A binder for this site on muconolactone delta-isomerase from Bacteroidota faces a chemical problem: greasy side chains lie among charged groups and amides. How can a nanobody cover the former without depriving the latter of hydrogen bonds? All structures and binding effects here are computed estimates, and only experiment could confirm them.

Target sequence: MKIKHLQFSILFVILLFSNTIFSQSNSNKMEQSGTPKAENRIQAILTLDMENIPSNFQEIIKHEQEVVAKWKAEGILESLFLRQTKNGAVLIFKGVDEEKVKELMVTLPLYKLKKSVEYFSLIKQF

Starting nanobody: QVQLQESGGGLVQAGESLRLSCAASGGTSGIEAMGWFRQAPGKEREFVASITWNGGRSYAMDFVKGRFTISRDNSKNTLYLQMNSLKPEDTAVYYCAAGGSFLGLLVRDDIDYWGQGTQVTVSS

In silico complex, binder last:
């Protein structure tokens, strides 16, 4: 037997939210392959000892820029920030886990000036 | 477009002092630091000292540390290098530079503007 008009109207409202779900279903195809896709990031906060600048600093920075450019081109370095109030940088990595990020960070030419490095696992919200 | 003009070079005896000036004119958009490089005959231009555009940090290479002091007068857009206890090894053309920085240090490949240079000669 056909659903009464009122019950049909309630079911139609639910199906209209299914059209919202179809709009979010392009997002929800990604969500229905798992939990809503959280974009994982690894943040590295590097603090450098810049008290004594090495005599070959200009060469070190050129090599550093080449390494960073390589990571950008590979799509694993999303963002680089130079810290304004402390000597160092903040690096945001994408598509690599924390152990891989630790391996990458030790290859930076300026890593030999490291005072500290802190690592944080993050989920990008927007 | 920034223009940089150095002054204050000259001939001095070892142990004496000089003060270099660099006047900046024009638009300063995109400048993160100013500083000094030097070039001795037959050598490449080398970093000496820099100061952040905001004046918060200054750096000098170890070979001049304690002898050279970099400073800036924001009201006059003028950069200074006070050079004390000069040595014959300090003989060079000194260039004012402005541009991008790494951690507040001028990086040669990121320099947008160079001065014409001023000669400093230190005789023994």
């Amino acid at each position: 037997m056909k659903i009464k008009h009122l019950q049909f109207s309630i079911l139609f409202v639910i199906l209209l939210f299914s059209n919202t779900i179809f709009s979010q279903s392009n997002s929800n195809k990604m969500e229905q392959s798992g939990t809503p896709k959280a974009e994982n990031r690894i943040q590295a906060i590097l603090t450098l000892d810049m008290e004594n600048i090495p005599s070959n600093f200009q060469e070190i920075i050129k090599h550093e820029q080449e390494v960073v450019a390589k990571w950008k081109a590979e799509g694993i370095l999303e963002s680089l920030f130079l810290r304004q109030t402390k000597n160092g940088a903040v690096l945001i990595f994408k598509g690599v886990d924390e152990e891989k990020v630790k391996e990458l960070m030790v290859t930076l030419p300026l890593y030999k000036l490291k005072k500290s490095v802190e690592y944080f696992s993050l989920i990008k919200q927007f | 477009q920034v223009q940089l003009q150095e002054s204050g070079g000259g001939l001095v005896q070892a142990g004496e002092s000089l003060r270099l000036s660099c006047a900046a004119s024009g638009g300063t958009s995109g400048i993160e630091a100013m500083g000094w490089f030097r070039q001795a005959p037959g050598k490449e231009r080398e970093f000496v000292a820099s100061i952040t555009w905001n004046g918060g940090r200054s750096y000098a290479m170890d070979f001049v540390k304690g002898r050279f002091t970099i400073s800036r007068d924001n009201s006059k857009n003028t950069l200074y290098l006070q050079m004390n206890s000069l040595k014959p090894e300090d003989t060079a053309v000194y260039y004012c530079a402005a541009g991008g920085s790494f951690l507040g240090l001028l990086v040669r490949d990121d320099i947008d503007y160079w001065g014409q240079g001023t000669q400093v000669t230190v005789s023994s």

Numbering is sequential along each chain, rather than by an antibody scheme. At the start, the binder's CDR3 lies against target F57, I61 and L82, its CDR2 reaches target M50 and N87, and its framework meets the target loop around I53. Every substitution is in the binder, and each mutant is built on and compared with the reference, the best design so far.

## Mutant 1

What happens when the starting design receives Y59H, R108H and D110R?

Prediction: The modelled interface deteriorates. In CDR2, H59 keeps tyrosine's packing on target M50 and hydrogen bond to N87, and adds target I53. In CDR3, H108 retains the backbone hydrogen bond to target Q58, and R110 still bonds to target Q65. With the contacts preserved, the decline has no evident cause.

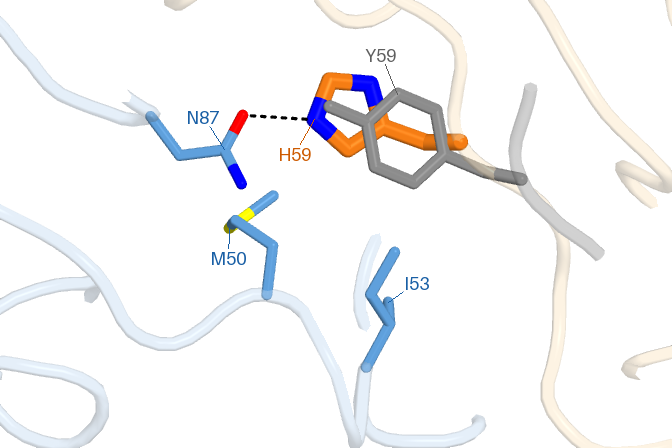
Y59H is shown near target M50, I53 and N87, with the old side chain gray, the new one orange and target residues blue. In every panel, a dashed line is a polar contact in that particular model; the text follows the consensus of the predictions, so the two can differ.

## Mutant 2

How does CDR3 respond to L103R, L106V and R108T?

Prediction: Binding is predicted to diminish sharply, and no reliable pose emerges. In the reference, binder L103 rests on target G88, while L106 and R108 make backbone hydrogen bonds to target Q58. Arginine may bring charge into greasy surroundings, and the β-branched valine and threonine may strain the loop, but neither idea can be checked here.

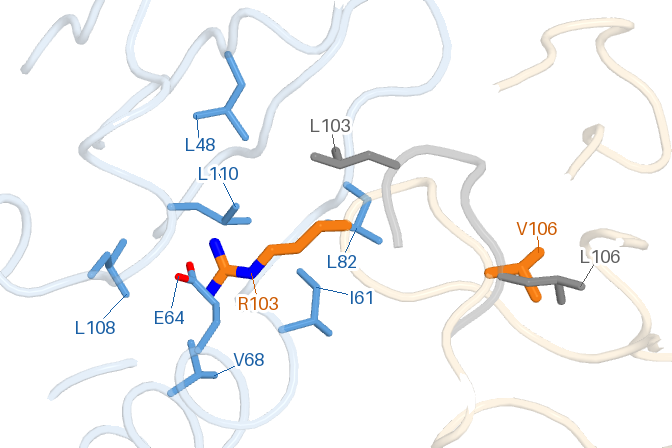
L103R and L106V are laid onto the reference pose near target I61, L82 and L110.

## Mutant 3

What do Y59T, L106S and D109Q do together?

Prediction: This is expected to be a much weaker binder, with an uncertain placement. Threonine is probably too short to reproduce tyrosine's contacts with target M50 and N87. Serine removes a hydrophobic side chain where the backbone bonds to target Q58, and binder D109 only grazes target K62 beforehand. Their separate effects are unknown.

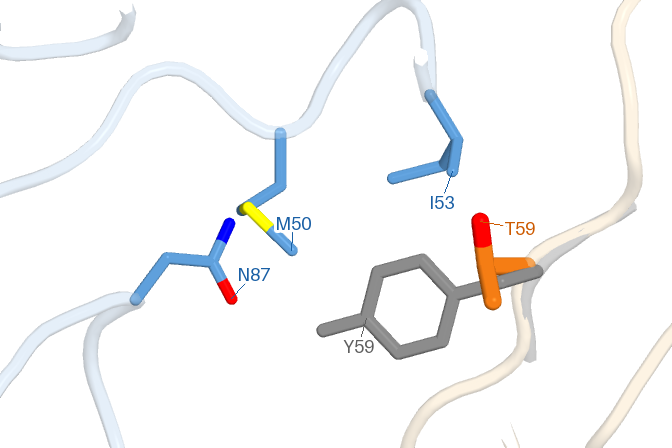
Y59T is laid onto the reference pose beside target M50, I53 and N87.

## Mutant 4

Where do F102L and R108G take the design?

Prediction: Predicted affinity decreases steeply, and the complex cannot be modelled with confidence. The binder's F102 ring covers target I61, L82 and L110, and leucine offers less surface for that job. Glycine could also loosen the backbone that bonds to target Q58.

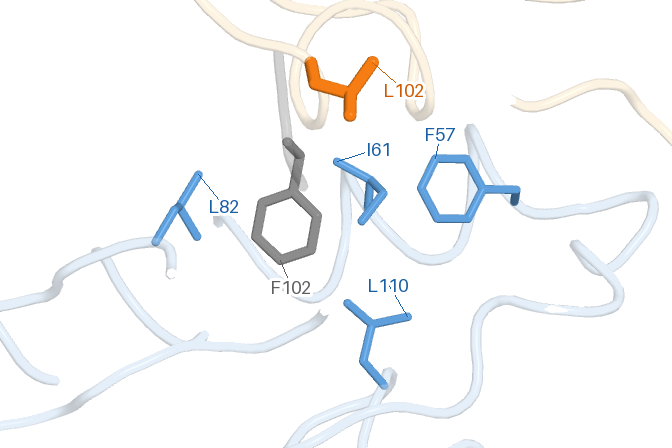
F102L is laid onto the reference pose among target F57, I61, L82 and L110.

## Mutant 5

What follows from Y59L with L105V?

Prediction: The modelled interface improves greatly, and this mutant becomes the reference. L59 trades tyrosine's contacts with target M50 and N87 for packing on target I53 and F57. V105 keeps target F57 but withdraws from M50 and I53. Binder D62 gains packing on target I53, while binder V107 loses it on target I61.

The substitutions may be complementary, with the shorter valine leaving room for L59 on the hydrophobic patch. Neither is tested alone, so the credit belongs to the pair.

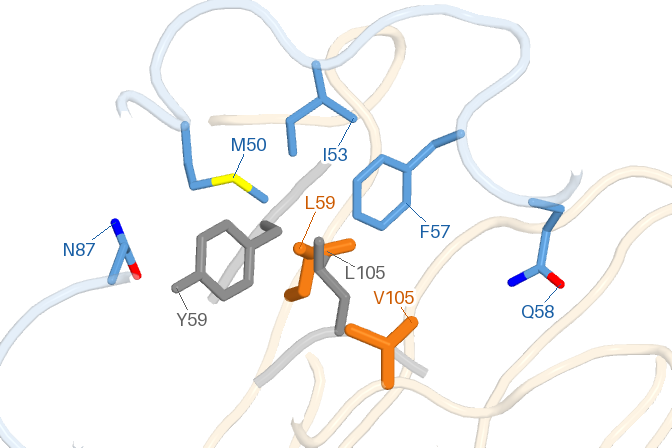
Y59L and L105V appear with target M50, I53, F57 and N87.

## Mutant 6

With L59 and V105 in place, what is the effect of L59F, R108Y and D109A?

Prediction: The combination is predicted to be strongly deleterious. The pose shifts, and F59 touches target I53 but no longer F57, perhaps because a flat ring fits less well than branched leucine. A109 gives up aspartate's packing on target K62. Y108 preserves the backbone bond to target Q58.

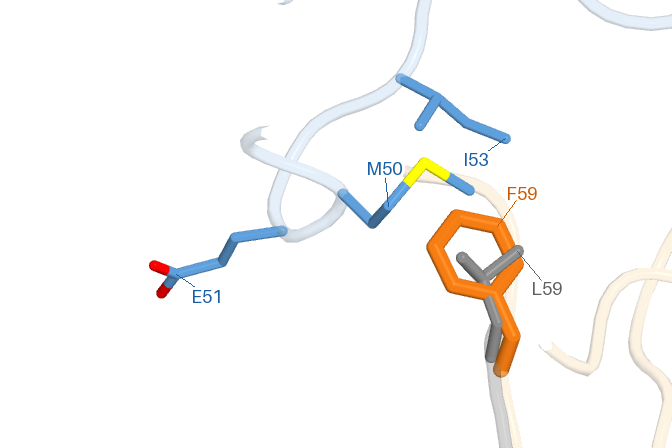
L59F is shown near target M50, E51 and I53, with the old binder laid onto the new pose.

## Mutant 7

How do L103A, V105T and V107T fare?

Prediction: They are predicted to diminish binding substantially. Binder L103 packs on target L80 in the reference, whereas alanine only brushes target I61, L82 and L110. T105 contacts target F57 and I61, and T107 settles on target I61. Threonine resembles valine in shape, but placing its hydroxyl against hydrocarbon probably costs hydration.

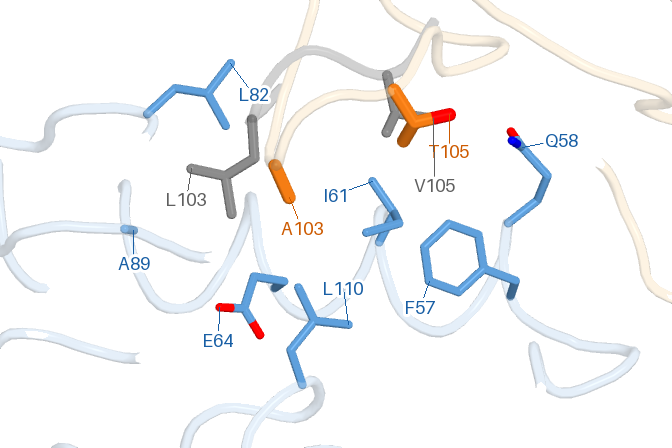
L103A and V105T are drawn with target F57, I61, L82 and L110.

## Mutant 8

What comes of L59K, F102N and G104Q?

Prediction: Predicted affinity decreases greatly, and no dependable pose is found. In the reference, binder L59 covers target I53 and F57, and binder F102 now spans target I61, E64, Q65, V68 and L80. Polar replacements plausibly suit neither surface. Glutamine also adds bulk where glycine skims target L82.

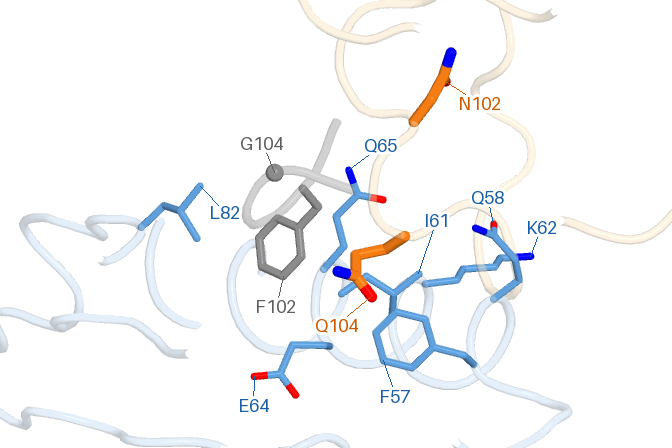
F102N and G104Q are laid onto the reference pose near target I61, E64, Q65 and L82.

## Mutant 9

What if CDR3 carries R108E, D110N and D112E?

Prediction: This set is predicted to be beneficial, and it is carried forward as the reference. E108 keeps the backbone bond to target Q58, which needs no particular side-chain charge. N110 bonds to target Q65 as aspartate does, and position 112 has no steady contact in either form. Binder V107 regains target I61, while binder R57 loses its bond to target N87. These small changes do not clearly explain the gain.

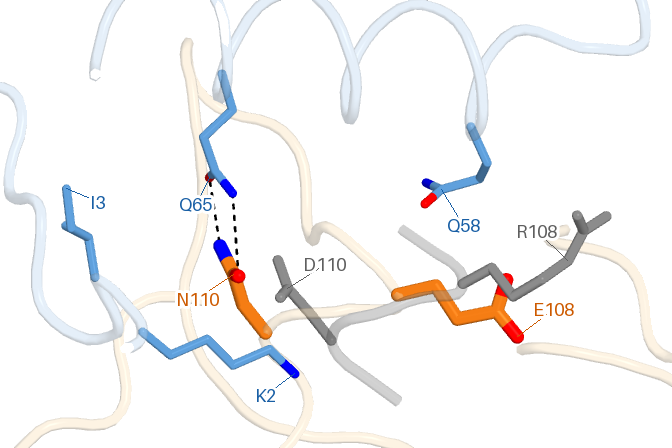
D110N and R108E are shown with target Q58 and Q65.

## Mutant 10

What results from pairing G30L and E32A in CDR1 with L103A?

Prediction: The modelled interface deteriorates markedly. Neither CDR1 position holds a steady contact before or after. Binder L103 packs on target I61, L80 and L82, but alanine ends up against target M50 and N87 as the pose shifts. Binder F47 loses target Q58, and binder R57 loses target L82 and R83. Both mutants with L103A do poorly, suggesting that leucine helps seat the loop.

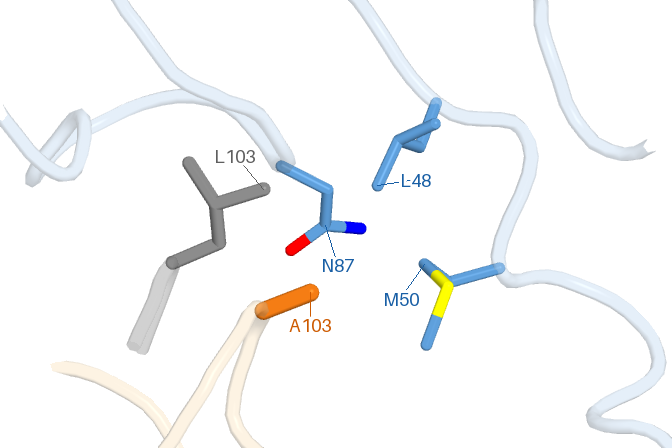
L103A appears near target L48, M50 and N87, with the old binder laid onto the new pose.

## Mutant 11

How does the reference take G100R with F102L?

Prediction: A much weaker binder is expected. Position 100 makes no steady target contact as either residue. L102 keeps target I61, E64 and Q65 but falls short of V68 and L80, and binder L103 loses target I61. Binder R57 recovers its bond to target N87, apparently too little to offset the thinner hydrophobic packing.

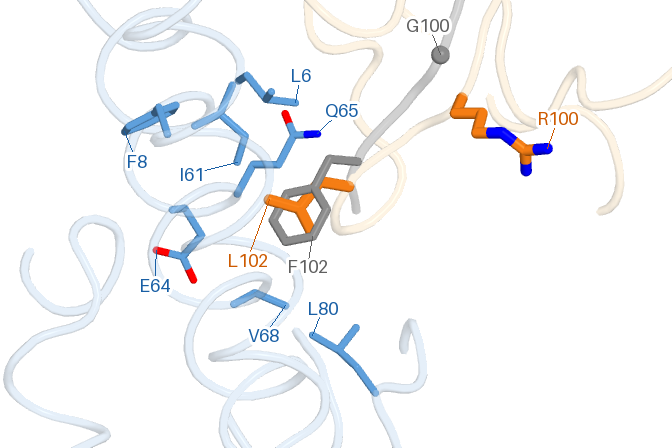
F102L and G100R are drawn with target I61, E64, Q65, V68 and L80.

## Mutant 12

What is the consequence of R57S, N110D and E112D?

Prediction: Predicted affinity decreases. Binder R57 packs on target L82 and hydrogen-bonds to the backbone of target R83, and short serine does neither. D110 still bonds to target Q65, and D112 has no steady partner, but binder L103 and V107 both lose target I61. Arginine's reach probably matters, although the return of the aspartates may contribute.

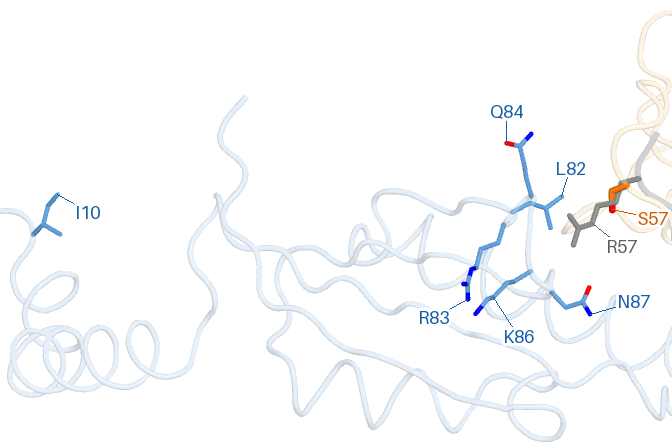
R57S is shown beside target L82, R83, Q84 and N87.

## Mutant 13

What do G30S, G100R and S101A bring?

Prediction: They are predicted to boost binding, making this the new reference. None of the new residues holds a steady target contact, and S101A removes only a faint touch on target Q65. Replacing glycines might restrict the loops, but the contacts offer no explanation. Since G100R also occurs in mutant 11, F102L looks the likelier cause of that loss.

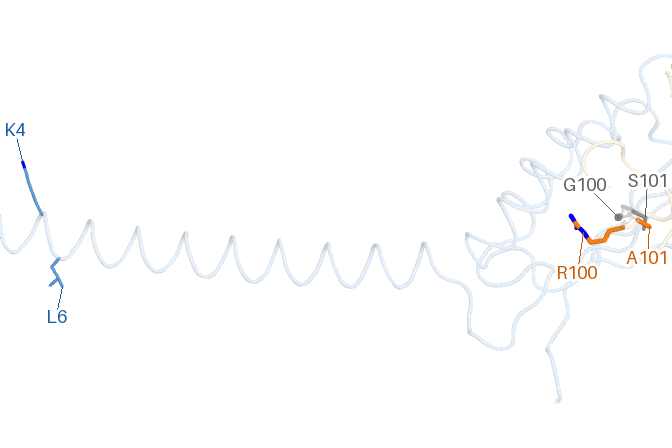
S101A and G100R appear with target K4 and L6.

## Mutant 14

How do L59R, F102M and V105I play out?

Prediction: The effect is predicted to be severely deleterious. R59 keeps target I53 and bonds to N87, but leaves target F57. M102 covers target I61 and L82, abandoning E64, Q65, V68 and L80. I105 adds target I53, and binder L103 gains target L48, M50 and F57, yet binder R57 loses target L82 and R83. The new contacts seem a poor exchange for those of leucine and the ring.

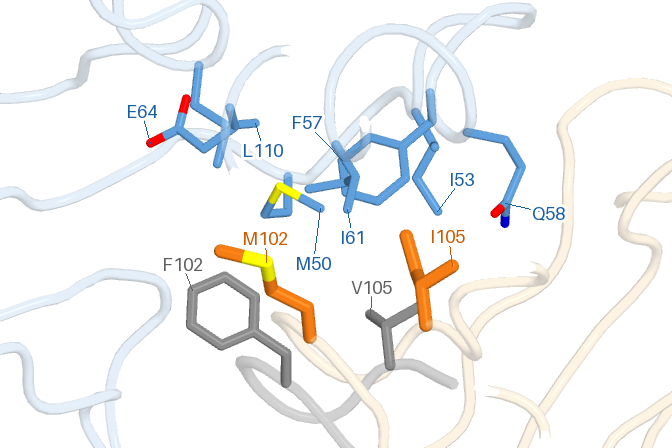
F102M and V105I are shown among target I53, F57, I61 and E64, with the old binder laid onto the new pose.

## Mutant 15

What changes with R57F, L59Q and G104S?

Prediction: The modelled interface deteriorates considerably. F57 in the binder lies along target Q84 through N87, but its ring cannot replace arginine's hydrogen bond to the target R83 backbone. Q59 holds target I53 without target F57, and binder D62 loses target N52 and I53. S104, like glycine, only skims target L82, so the CDR2 substitutions are the likelier causes.

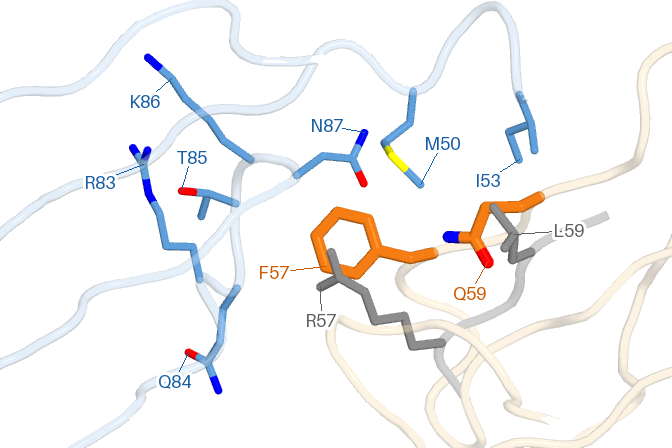
R57F and L59Q are drawn with target I53 and the R83 to N87 loop.

## Mutant 16

What should we expect from R57S, L59Y and N110D?

Prediction: Binding is predicted to diminish greatly. S57 again lacks a steady contact, Y59 packs on target M50 and I53 but misses target F57, and D110 only grazes target Q65. Binder D62 loses target I53, and binder L103 loses target I61. The drop exceeds that of mutant 12, consistent with a preference for L59, though the backgrounds differ.

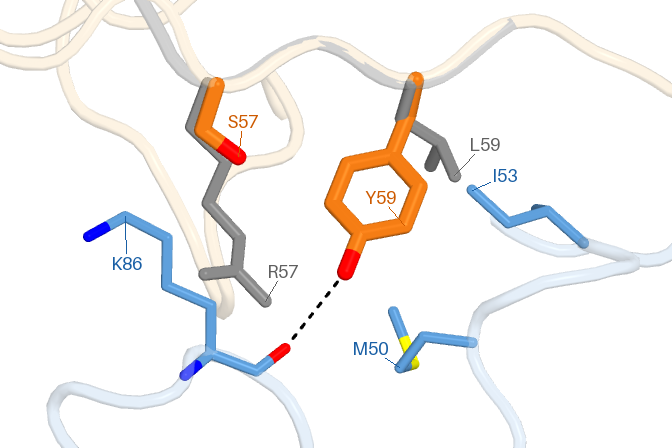
L59Y and R57S appear near target M50, I53 and K86, with the old binder laid onto the new pose.

## Mutant 17

What is the outcome of F102N, G104Y and D109F?

Prediction: Predicted affinity decreases sharply, with no trustworthy pose. Asparagine replaces the ring spanning target I61 to V68, and tyrosine may crowd target L82. Phenylalanine cannot make binder D109's salt bridge with target K62, although it does remove a like charge near target E66. Any of these substitutions could be responsible.

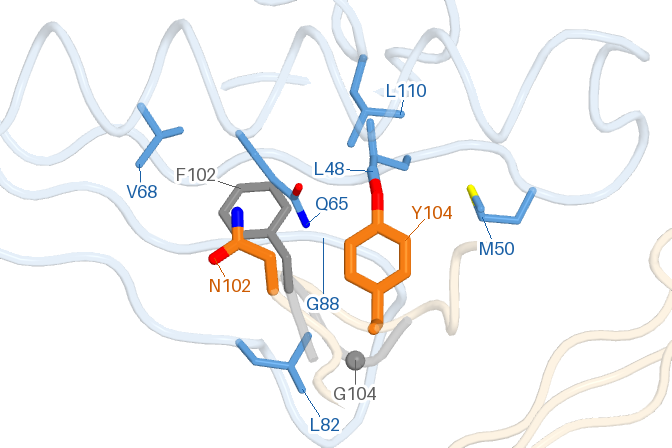
F102N and G104Y are shown with target Q65, V68, L82 and L110.

## What this target asks of a binder

The best design overall is mutant 13, carrying G30S, Y59L, G100R, S101A, L105V, R108E, D110N and D112E. It has a confidently modelled interface and is expected to be a much stronger binder than the starting nanobody.

Final sequence: QVQLQESGGGLVQAGESLRLSCAASGGTSSIEAMGWFRQAPGKEREFVASITWNGGRSLAMDFVKGRFTISRDNSKNTLYLQMNSLKPEDTAVYYCAAGRAFLGVLVEDNIEYWGQGTQVTVSS

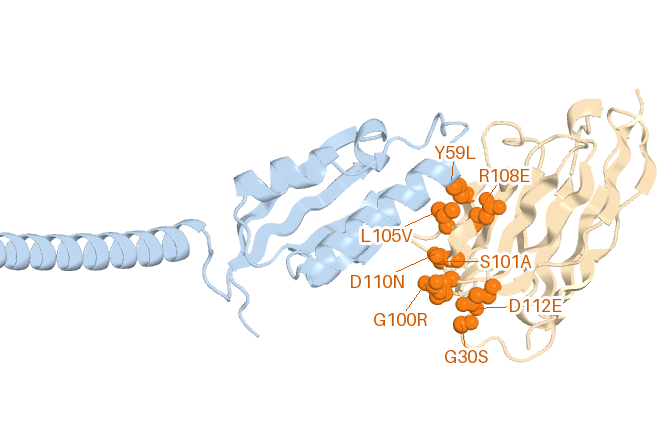
The final complex has the target in pale blue, the binder in pale orange and the side chains that differ from the start as orange spheres.

The predictions favor a hydrophobic center with closely matched shapes. Binder L59 and V105, branched aliphatic residues, share target F57, with L59 also covering target I53. The aromatic F102 reaches across target I61 to V68 and L80, while binder L103 covers target I61, L80 and L82.

Around this center, they favor a long hydrogen-bond donor at binder position 57 for the target R83 backbone, an acid at 109 for target K62, and an amide at 110 for target Q65. Binder positions 106 and 108 hold target Q58 through their backbone, and 108 accepts either charge. Framework residues F47, M61, D62 and K65 complete the interface along target E51 to Q58.

Because substitutions always come in groups, these individual preferences remain inferences. The predictions argue against aromatic or polar residues at binder position 59, replacing the ring at 102, shrinking 57 or 103, and adding bulk at 104.